# Reading a minibinder's interface with a DinB-like protein

The binder covers a largely helical surface of a DinB-like domain-containing protein, where nonpolar patches sit among polar side chains and adjoining loops. It is a 71-residue minibinder that touches this surface with its first and third helices and both ends of its chain.

Target sequence: MIQSNISLETLLQSLQATRHALLSEVETLNDTDVNIRPRRDKWSIIQIMHHLHLVEQSITSALVYALQKREGKFVPFKDLQLTLDRTYKREAPQQMQPTETLMKKQHGIQLLEHSRQELLHTLHSIIDEKELCQNSLKHSIFQELSLYQWIQFLDLHEQRHLTQLKEAKHAILQR

Starting binder: MSRSDDDIFSDRTLFRYLSFLVKQLGDDPDLARRFRSFIRNYDSYSDDERYRILLELFEEAVEKLLSGLAI

The two are predicted to dock like this:
């Protein structure tokens, strides 16, 4: 924020736009479509949605912890563009693996709506936005990110998976 | 307007997030055992003990979760 042209309001608008694009992609799909894996080694669309929910809820939980403890520090702005680079691949860790159980599309949408509302509730509870830049959490790839950049990471991560979801949709609809 | 900070820091809210984290860390038998023990003995703790134990478990769960979060 202080070292960036991006405001929290602009970041929240980007989160909403990314989510809107994702929900628009699945609007015309039925429950069968969203549960088809395009290949045995690829996630179905509902699994991608469930993974996004798990990551968002996990980041929200970590933000709540960081806001409660206030033990983080100012850290320099990091370039997060690697998040969008799909040639850089890491398997999702076990705690972020989506369910193998079939799920109705509407239930996947409800999970995404729920984790988004939890995130927004947490962010709206912050009295002083400077804390987003003055507090931090360790990140496995970027070493340590401000809370602000954790939210940026969440958005970029969802954009990465939106691209994956579009590919899965294309594969399913070509059948 | 209500005091939103009180809502996110309430014991109920912290407990809900801890429950989510423990479920996601399902392969951690020590954390799961300690969470179950906390639940089992909940009524025997004072309010200060409940809050302290809740935060200790929450800190550990967040640290374990974020150490594996990559993409």
């Amino acid at each position: 924020m202080i070292q960036s042209n991006i405001s929290l309001e602009t970041l929240l608008q980007s989160l909403q736009a990314t989510r809107h694009a994702l929900l628009s992609e699945v609007e015309t799909l039925n429950d069968t479509d969203v549960n088809i894996r395009p290949r045995r080694d690829k996630w179905s669309i509902i699994q991608i949605m469930h993974h996004l929910h798990l990551v968002e809820q996990s980041i929200t939980s970590a933000l709540v912890y960081a806001l409660q403890k206030r033990e983080g520090k100012f850290v320099p702005f990091k370039d997060l563009q690697l998040t969008l680079d799909r040639t850089y691949k890491r398997e999702a860790p076990q705690q972020m693996q989506p369910t193998e159980t079939l799920m109705k599309k509407q239930h996947g949408i409800q999970l995404l709506e729920h984790s988004r509302q939890e995130l927004l509730h947490t962010l709206h509870s912050i009295i002083d936005e400077k804390e987003l830049c003055q507090n931090s959490l360790k990140h496995s790839i970027f070493q340590e990110l401000s809370l602000y950049q954790w939210i940026q990471f969440l958005d970029l991560h969802e954009q990465r998976h939106l691209t994956q979801l579009k590919e899965a949709k294309h594969a399913i609809l070509q059948r | 307007m209500s005091r939103s900070d009180d809502d996110i820091f309430s014991d109920r809210t912290l407990f809900r997030y801890l429950s989510f984290l423990v479920k996601q860390l399902g392969d951690d038998p020590d954390l799961a055992r300690r969470f179950r023990s906390f639940i089992r003995n909940y009524d025997s703790y004072s309010d200060d003990e409940r809050y302290r134990i809740l935060l200790e478990l929450f800190e550990e769960a967040v640290e374990k979760l974020l150490s594996g979060l990559a993409i």

Every structure and outcome here is a prediction, and no binding has been measured. Each candidate is made from the current lead, the best design so far, and replaces it only if predicted to be better. Mutations are always in the binder, and target residues are marked as such.

## The helix faces and the C-terminal end

Binder F20 rests against target L54, Q57 and S58. True or false: would F20Y favor binding? False; it is predicted to disfavor it. Y20 keeps target Q57 and hydrogen-bonds to target H114, but leaves L54 and S58. The new bond probably fails to repay the lost packing.

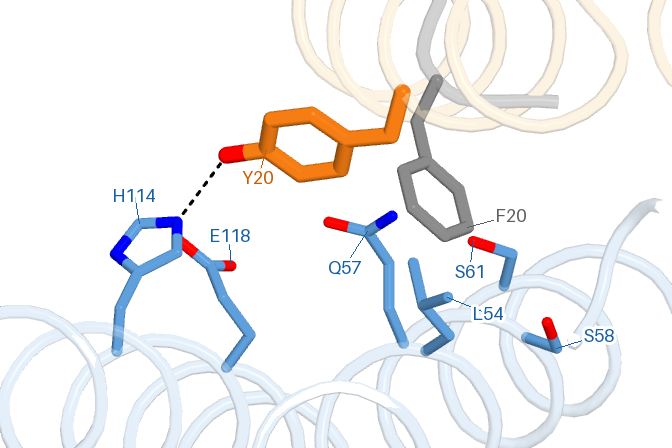
F20Y near target L54, Q57, S58 and H114, with the old side chain gray, the new one orange and target residues blue. Throughout, dashed lines are the polar contacts of just the one model drawn; the text counts only contacts that most of the models share.

Is L21F+F58W an upgrade, given that L21 touches target S61 and F58 lies against target V64 and Y65? No, the model makes it a large downgrade. The bigger rings keep those partners, yet the binder's tail loses contacts with target Y88, S140 and I141. Extra bulk may shift how the binder sits, though neither mutation can be blamed individually.

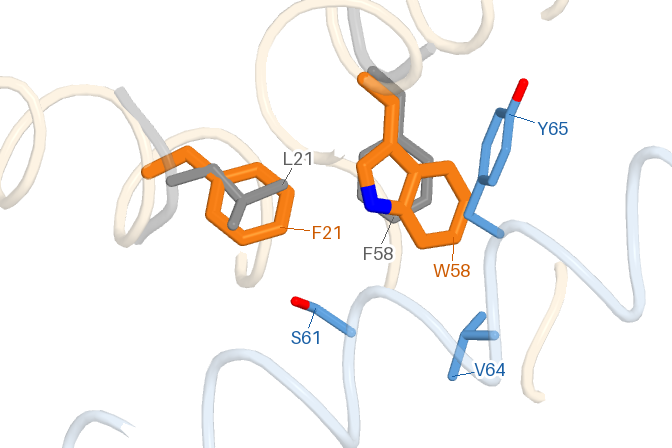
L21F+F58W beside target S61, V64 and Y65.

G68 only grazes target P93 and Q95, while L69 contacts target V55, M96 and W150 and hydrogen-bonds through its backbone to target S140. Does G68L+L69I weaken or strengthen binding? It is predicted to strengthen it, and this candidate becomes the current lead. L68 settles against target P93 and Q95; I69 keeps the backbone bond and meets target W150 and F153. Filling the space beside glycine plausibly helps, but the credit belongs to the pair.

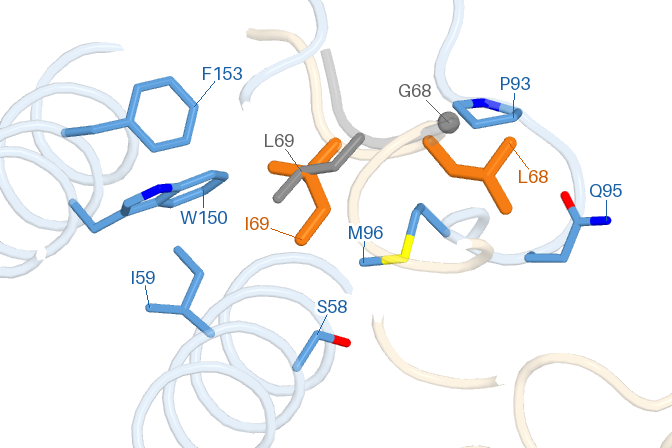
G68L+L69I among target P93, Q95, W150 and F153.

Q24 hydrogen-bonds to the backbone of target Q95, and F58 covers target V64 and Y65. How does Q24I+F58A affect complex formation? It is predicted to leave it about the same. Both new residues make only glancing contact, while binder I8, L14 and L55 gain contacts at target Q68 or Y65, which may compensate.

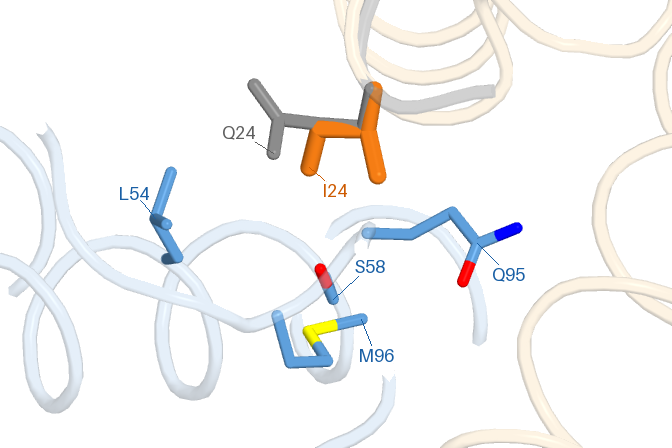
Q24I near target L54, Q95 and M96.

In the current lead, F20 sits against target Q57 and S58. True or false: would F20Q favor binding? False; the prediction is weaker binding. Q20 retains only target Q57. A flexible, polar amide probably covers this patch less well than a flat, nonpolar ring.

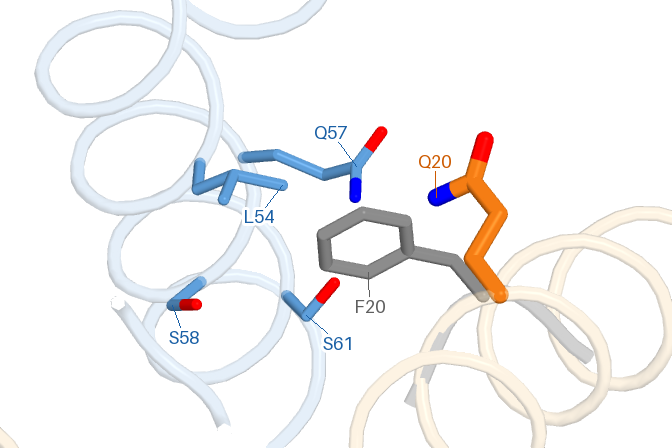
F20Q beside target Q57 and S58.

Y17 spans target T60, S61 and V64 and hydrogen-bonds to target E118. Is Y17H an upgrade? Yes, a predicted upgrade, and it is carried forward. H17 gives up target T60 and E118, stays against S61 and V64, and now hydrogen-bonds to S61. The smaller ring seems to suit this spot by placing a polar atom close to the serine.

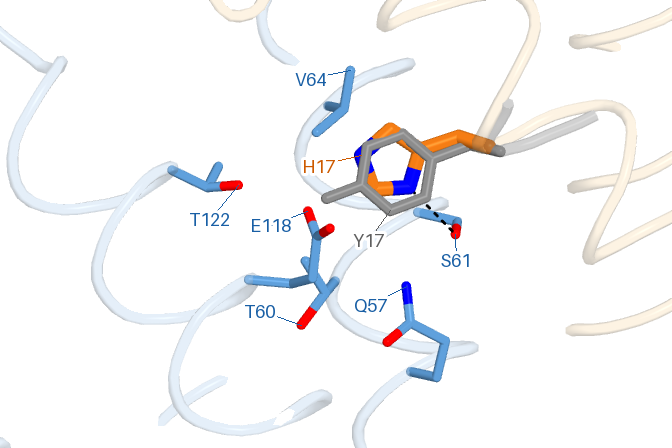
Y17H among target T60, S61, V64 and E118.

I71 nestles among target L82, T83, Y88, I141 and R160. Does I71F weaken or strengthen binding? Neither; predicted binding holds steady. F71 keeps these neighbors, adds target F142 and F153, and makes backbone hydrogen bonds to target H157 and H161. The contacts do not explain why no gain follows.

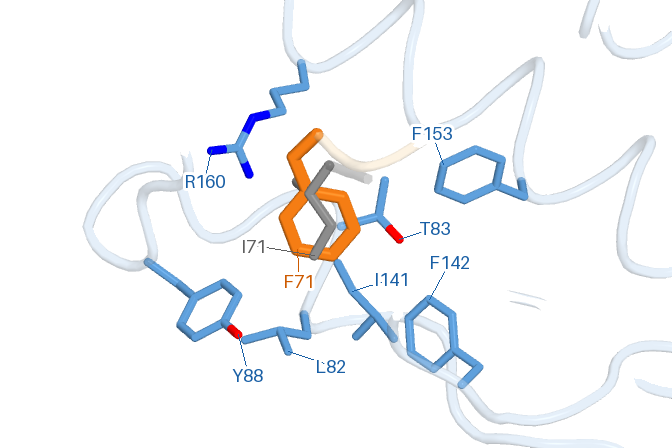
I71F among target L82, Y88, I141, F142, F153 and R160.

L68 leans on target P93 and Q95, and I71 occupies the pocket by target Y88 and I141. What does L68V+I71M do to complex formation? The model shows little change. V68 keeps the same partners, M71 moves to target R90 and P93, and I69 loses its bond to target S140. The tail appears to have more than one workable position.

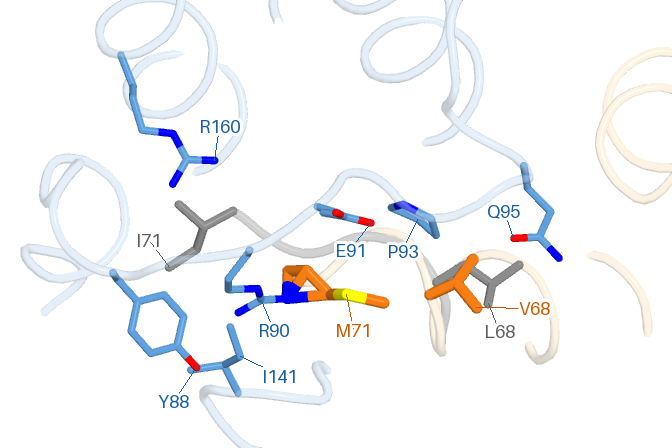
L68V+I71M near target Y88, R90, P93 and Q95.

## The surface around target Q95 and Q68

Q24 bonds to the backbone of target Q95, a residue that L25 just brushes. True or false: would Q24E+L25M favor binding? False; it is expected to disfavor it. E24 loses the bond and lies against target L54, while M25 reaches target Q95 and M96. A charge beside leucine may be costly, though the methionine could also contribute.

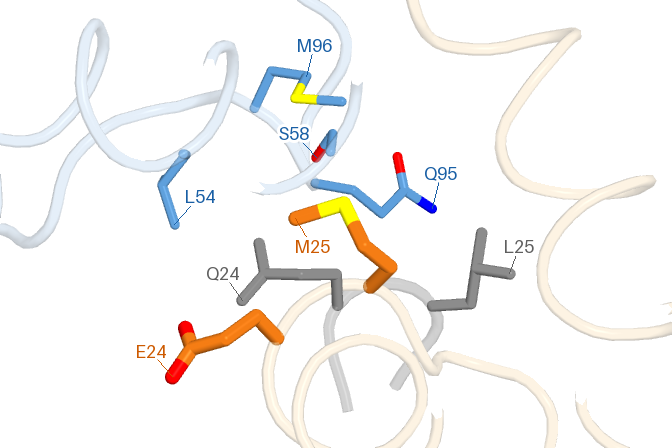
Q24E+L25M near target L54, Q95 and M96.

E59 touches and hydrogen-bonds to target Y65 but sits near the like charge of target E71; L68 contacts target P93 and Q95. Is E59I+L68M an upgrade? No, more of a sidegrade in the prediction. I59 lies along target Y65 and K69, and M68 keeps leucine's partners. Relief from repulsion may offset the lost hydrogen bond.

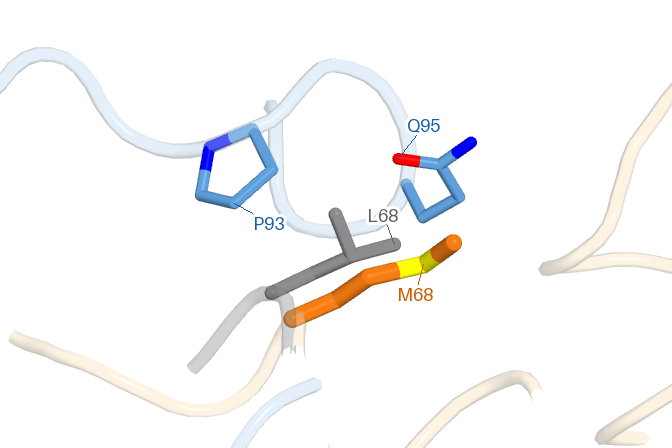
L68M beside target P93 and Q95.

Y51 touches and hydrogen-bonds to target Q68, while S67 skims target S140. Does Y51L+S67D weaken or strengthen binding? Neither, according to the model. L51 and D67 only graze those same residues, suggesting that the tyrosine's bond is dispensable.

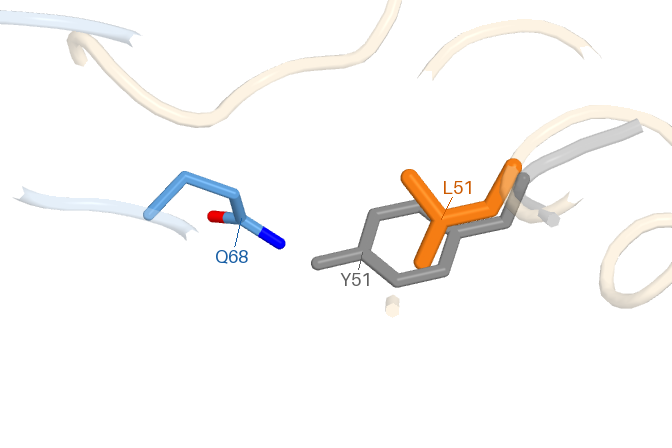
Y51L beside target Q68.

I8 lies against target H121, T122 and S125, and L55 against target Q68. How does I8L+L55M affect complex formation? It is predicted to favor it, making this the current lead. L8 leaves its old patch and hydrogen-bonds through its backbone to target Q68, which binder D7 also engages. M55 stretches across target Y65, Q68 and K69. The rearranged loop, methionine's longer reach or both may be responsible.

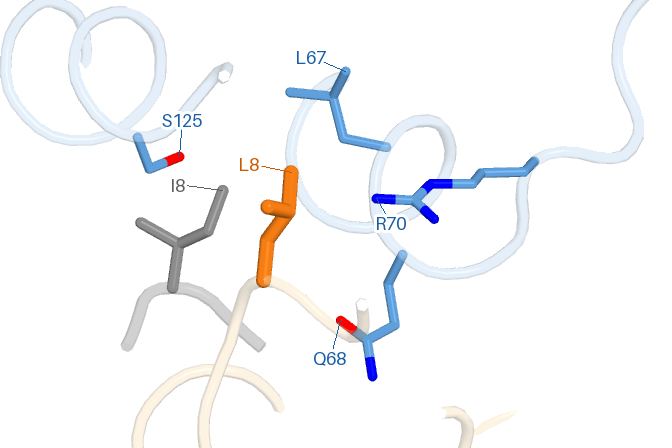
I8L near target L67, Q68, R70 and S125, with the old binder laid onto the new pose.

## The first helix and the tail pocket

F20 covers target Q57 and S58, and I71 sits among target L82, T83, Y88, I141 and R160. True or false: would F20Y+I71F favor binding? False; predicted binding is essentially unaffected. F71 again extends to target F142 and F153. Y20 leaves target S58 but reaches H114 and hydrogen-bonds to E118, which binder H17 now bonds as well. These polar links may explain why tyrosine is tolerated here, although it is not tested alone in this background.

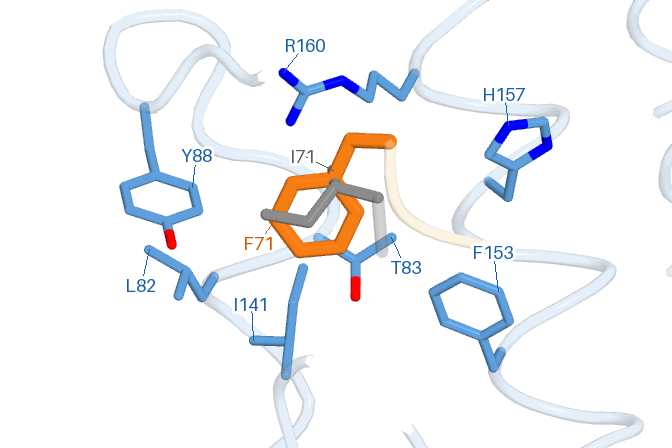
I71F from the F20Y+I71F candidate, among target L82, Y88, I141 and F153.

L14 touches target Q68, and I71 holds its pocket by target Y88 and I141. Is L14M+I71F an upgrade? No, a computed sidegrade. M14 keeps the same partner and F71 again broadens its contacts, while binder F9 loses some contact with target Q68. Methionine seems simply to stand in for leucine.

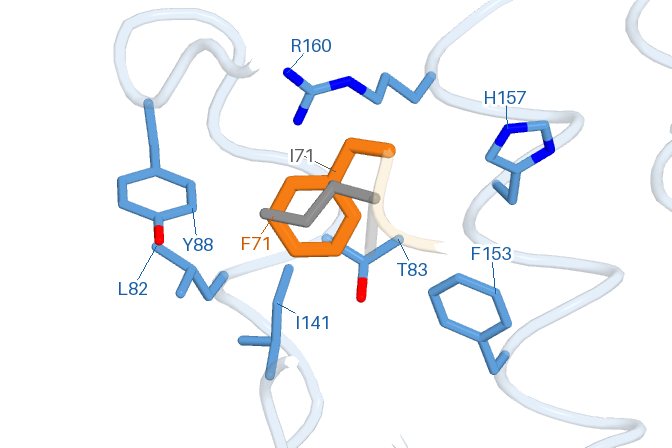
I71F from the L14M+I71F candidate, among target L82, Y88, I141 and R160.

Q24 still hydrogen-bonds to the backbone of target Q95. Does Q24R weaken or strengthen binding? Neither; the prediction is steady. R24 preserves the bond and also touches target L54, so arginine can apparently do glutamine's job.

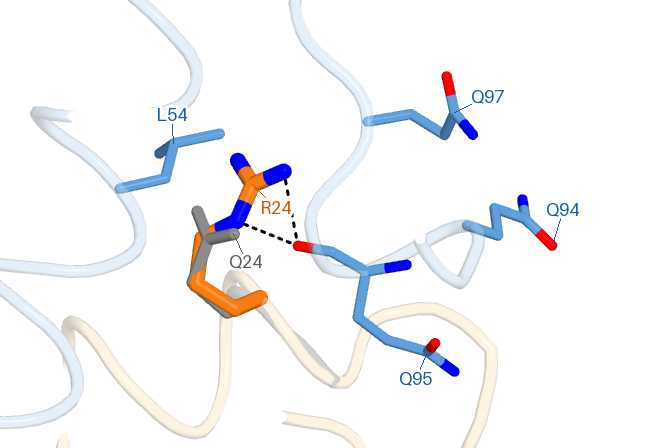
Q24R near target L54 and Q95.

I71 remains among target L82, T83, Y88, I141 and R160. What does I71F alone do to complex formation in this lead? It is predicted to leave it much as before. The ring again adds target F142 and F153, with backbone bonds to target H157 and H161. Isoleucine may already supply what this pocket rewards.

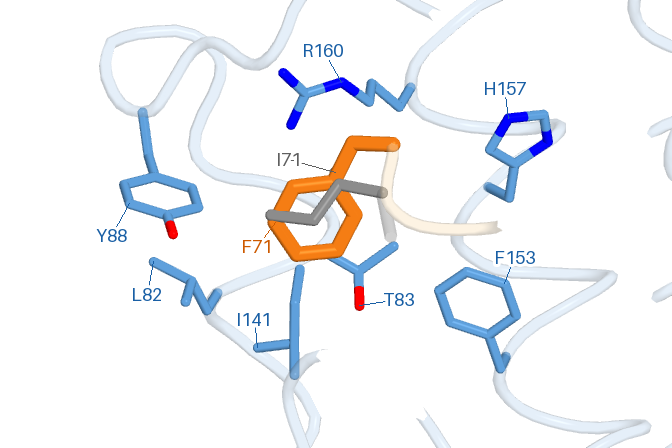
I71F among target L82, Y88, I141, F153 and H157.

## What this target wants

The best design carries I8L+Y17H+L55M+G68L+L69I. It is predicted to be far better than the starting binder, with a confidently modelled interface.

Final binder: MSRSDDDLFSDRTLFRHLSFLVKQLGDDPDLARRFRSFIRNYDSYSDDERYRILMELFEEAVEKLLSLIAI

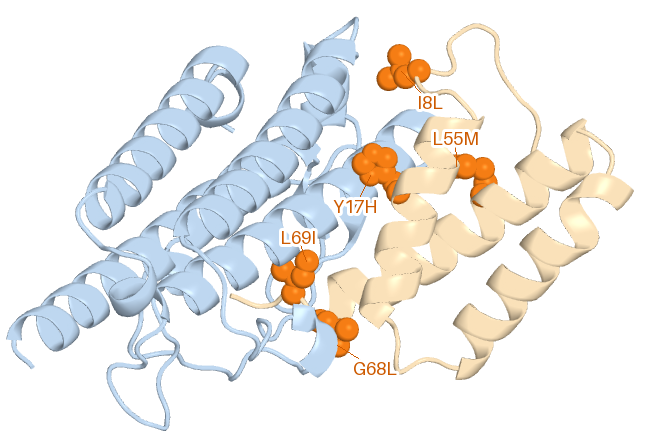
The whole final complex, with the target pale blue, the binder pale orange and side chains that differ from the start as orange spheres.

On the binder's first helix, the predictions favor histidine at 17, hydrogen-bonded to target S61, and phenylalanine at 20, over target Q57 and S58. Glutamine or arginine at 24 can bond to the backbone of target Q95. Around target Y65 and Q68, they favor L8 together with M55, with the N-terminal loop hydrogen-bonding to Q68.

At the C-terminal end, they favor the nonpolar pair L68 and I69, facing target P93, Q95 and F153. Valine or methionine at 68 is tolerated in the combinations tried. Position 71 accepts isoleucine or phenylalanine equally, a reminder that more contacts need not mean stronger predicted binding.

The predictions argue against glutamine at 20, tyrosine there in the starting background, and the pair Q24E+L25M. Above all, they disfavor enlarging positions 21 and 58 together, where the binder meets target S61, V64 and Y65.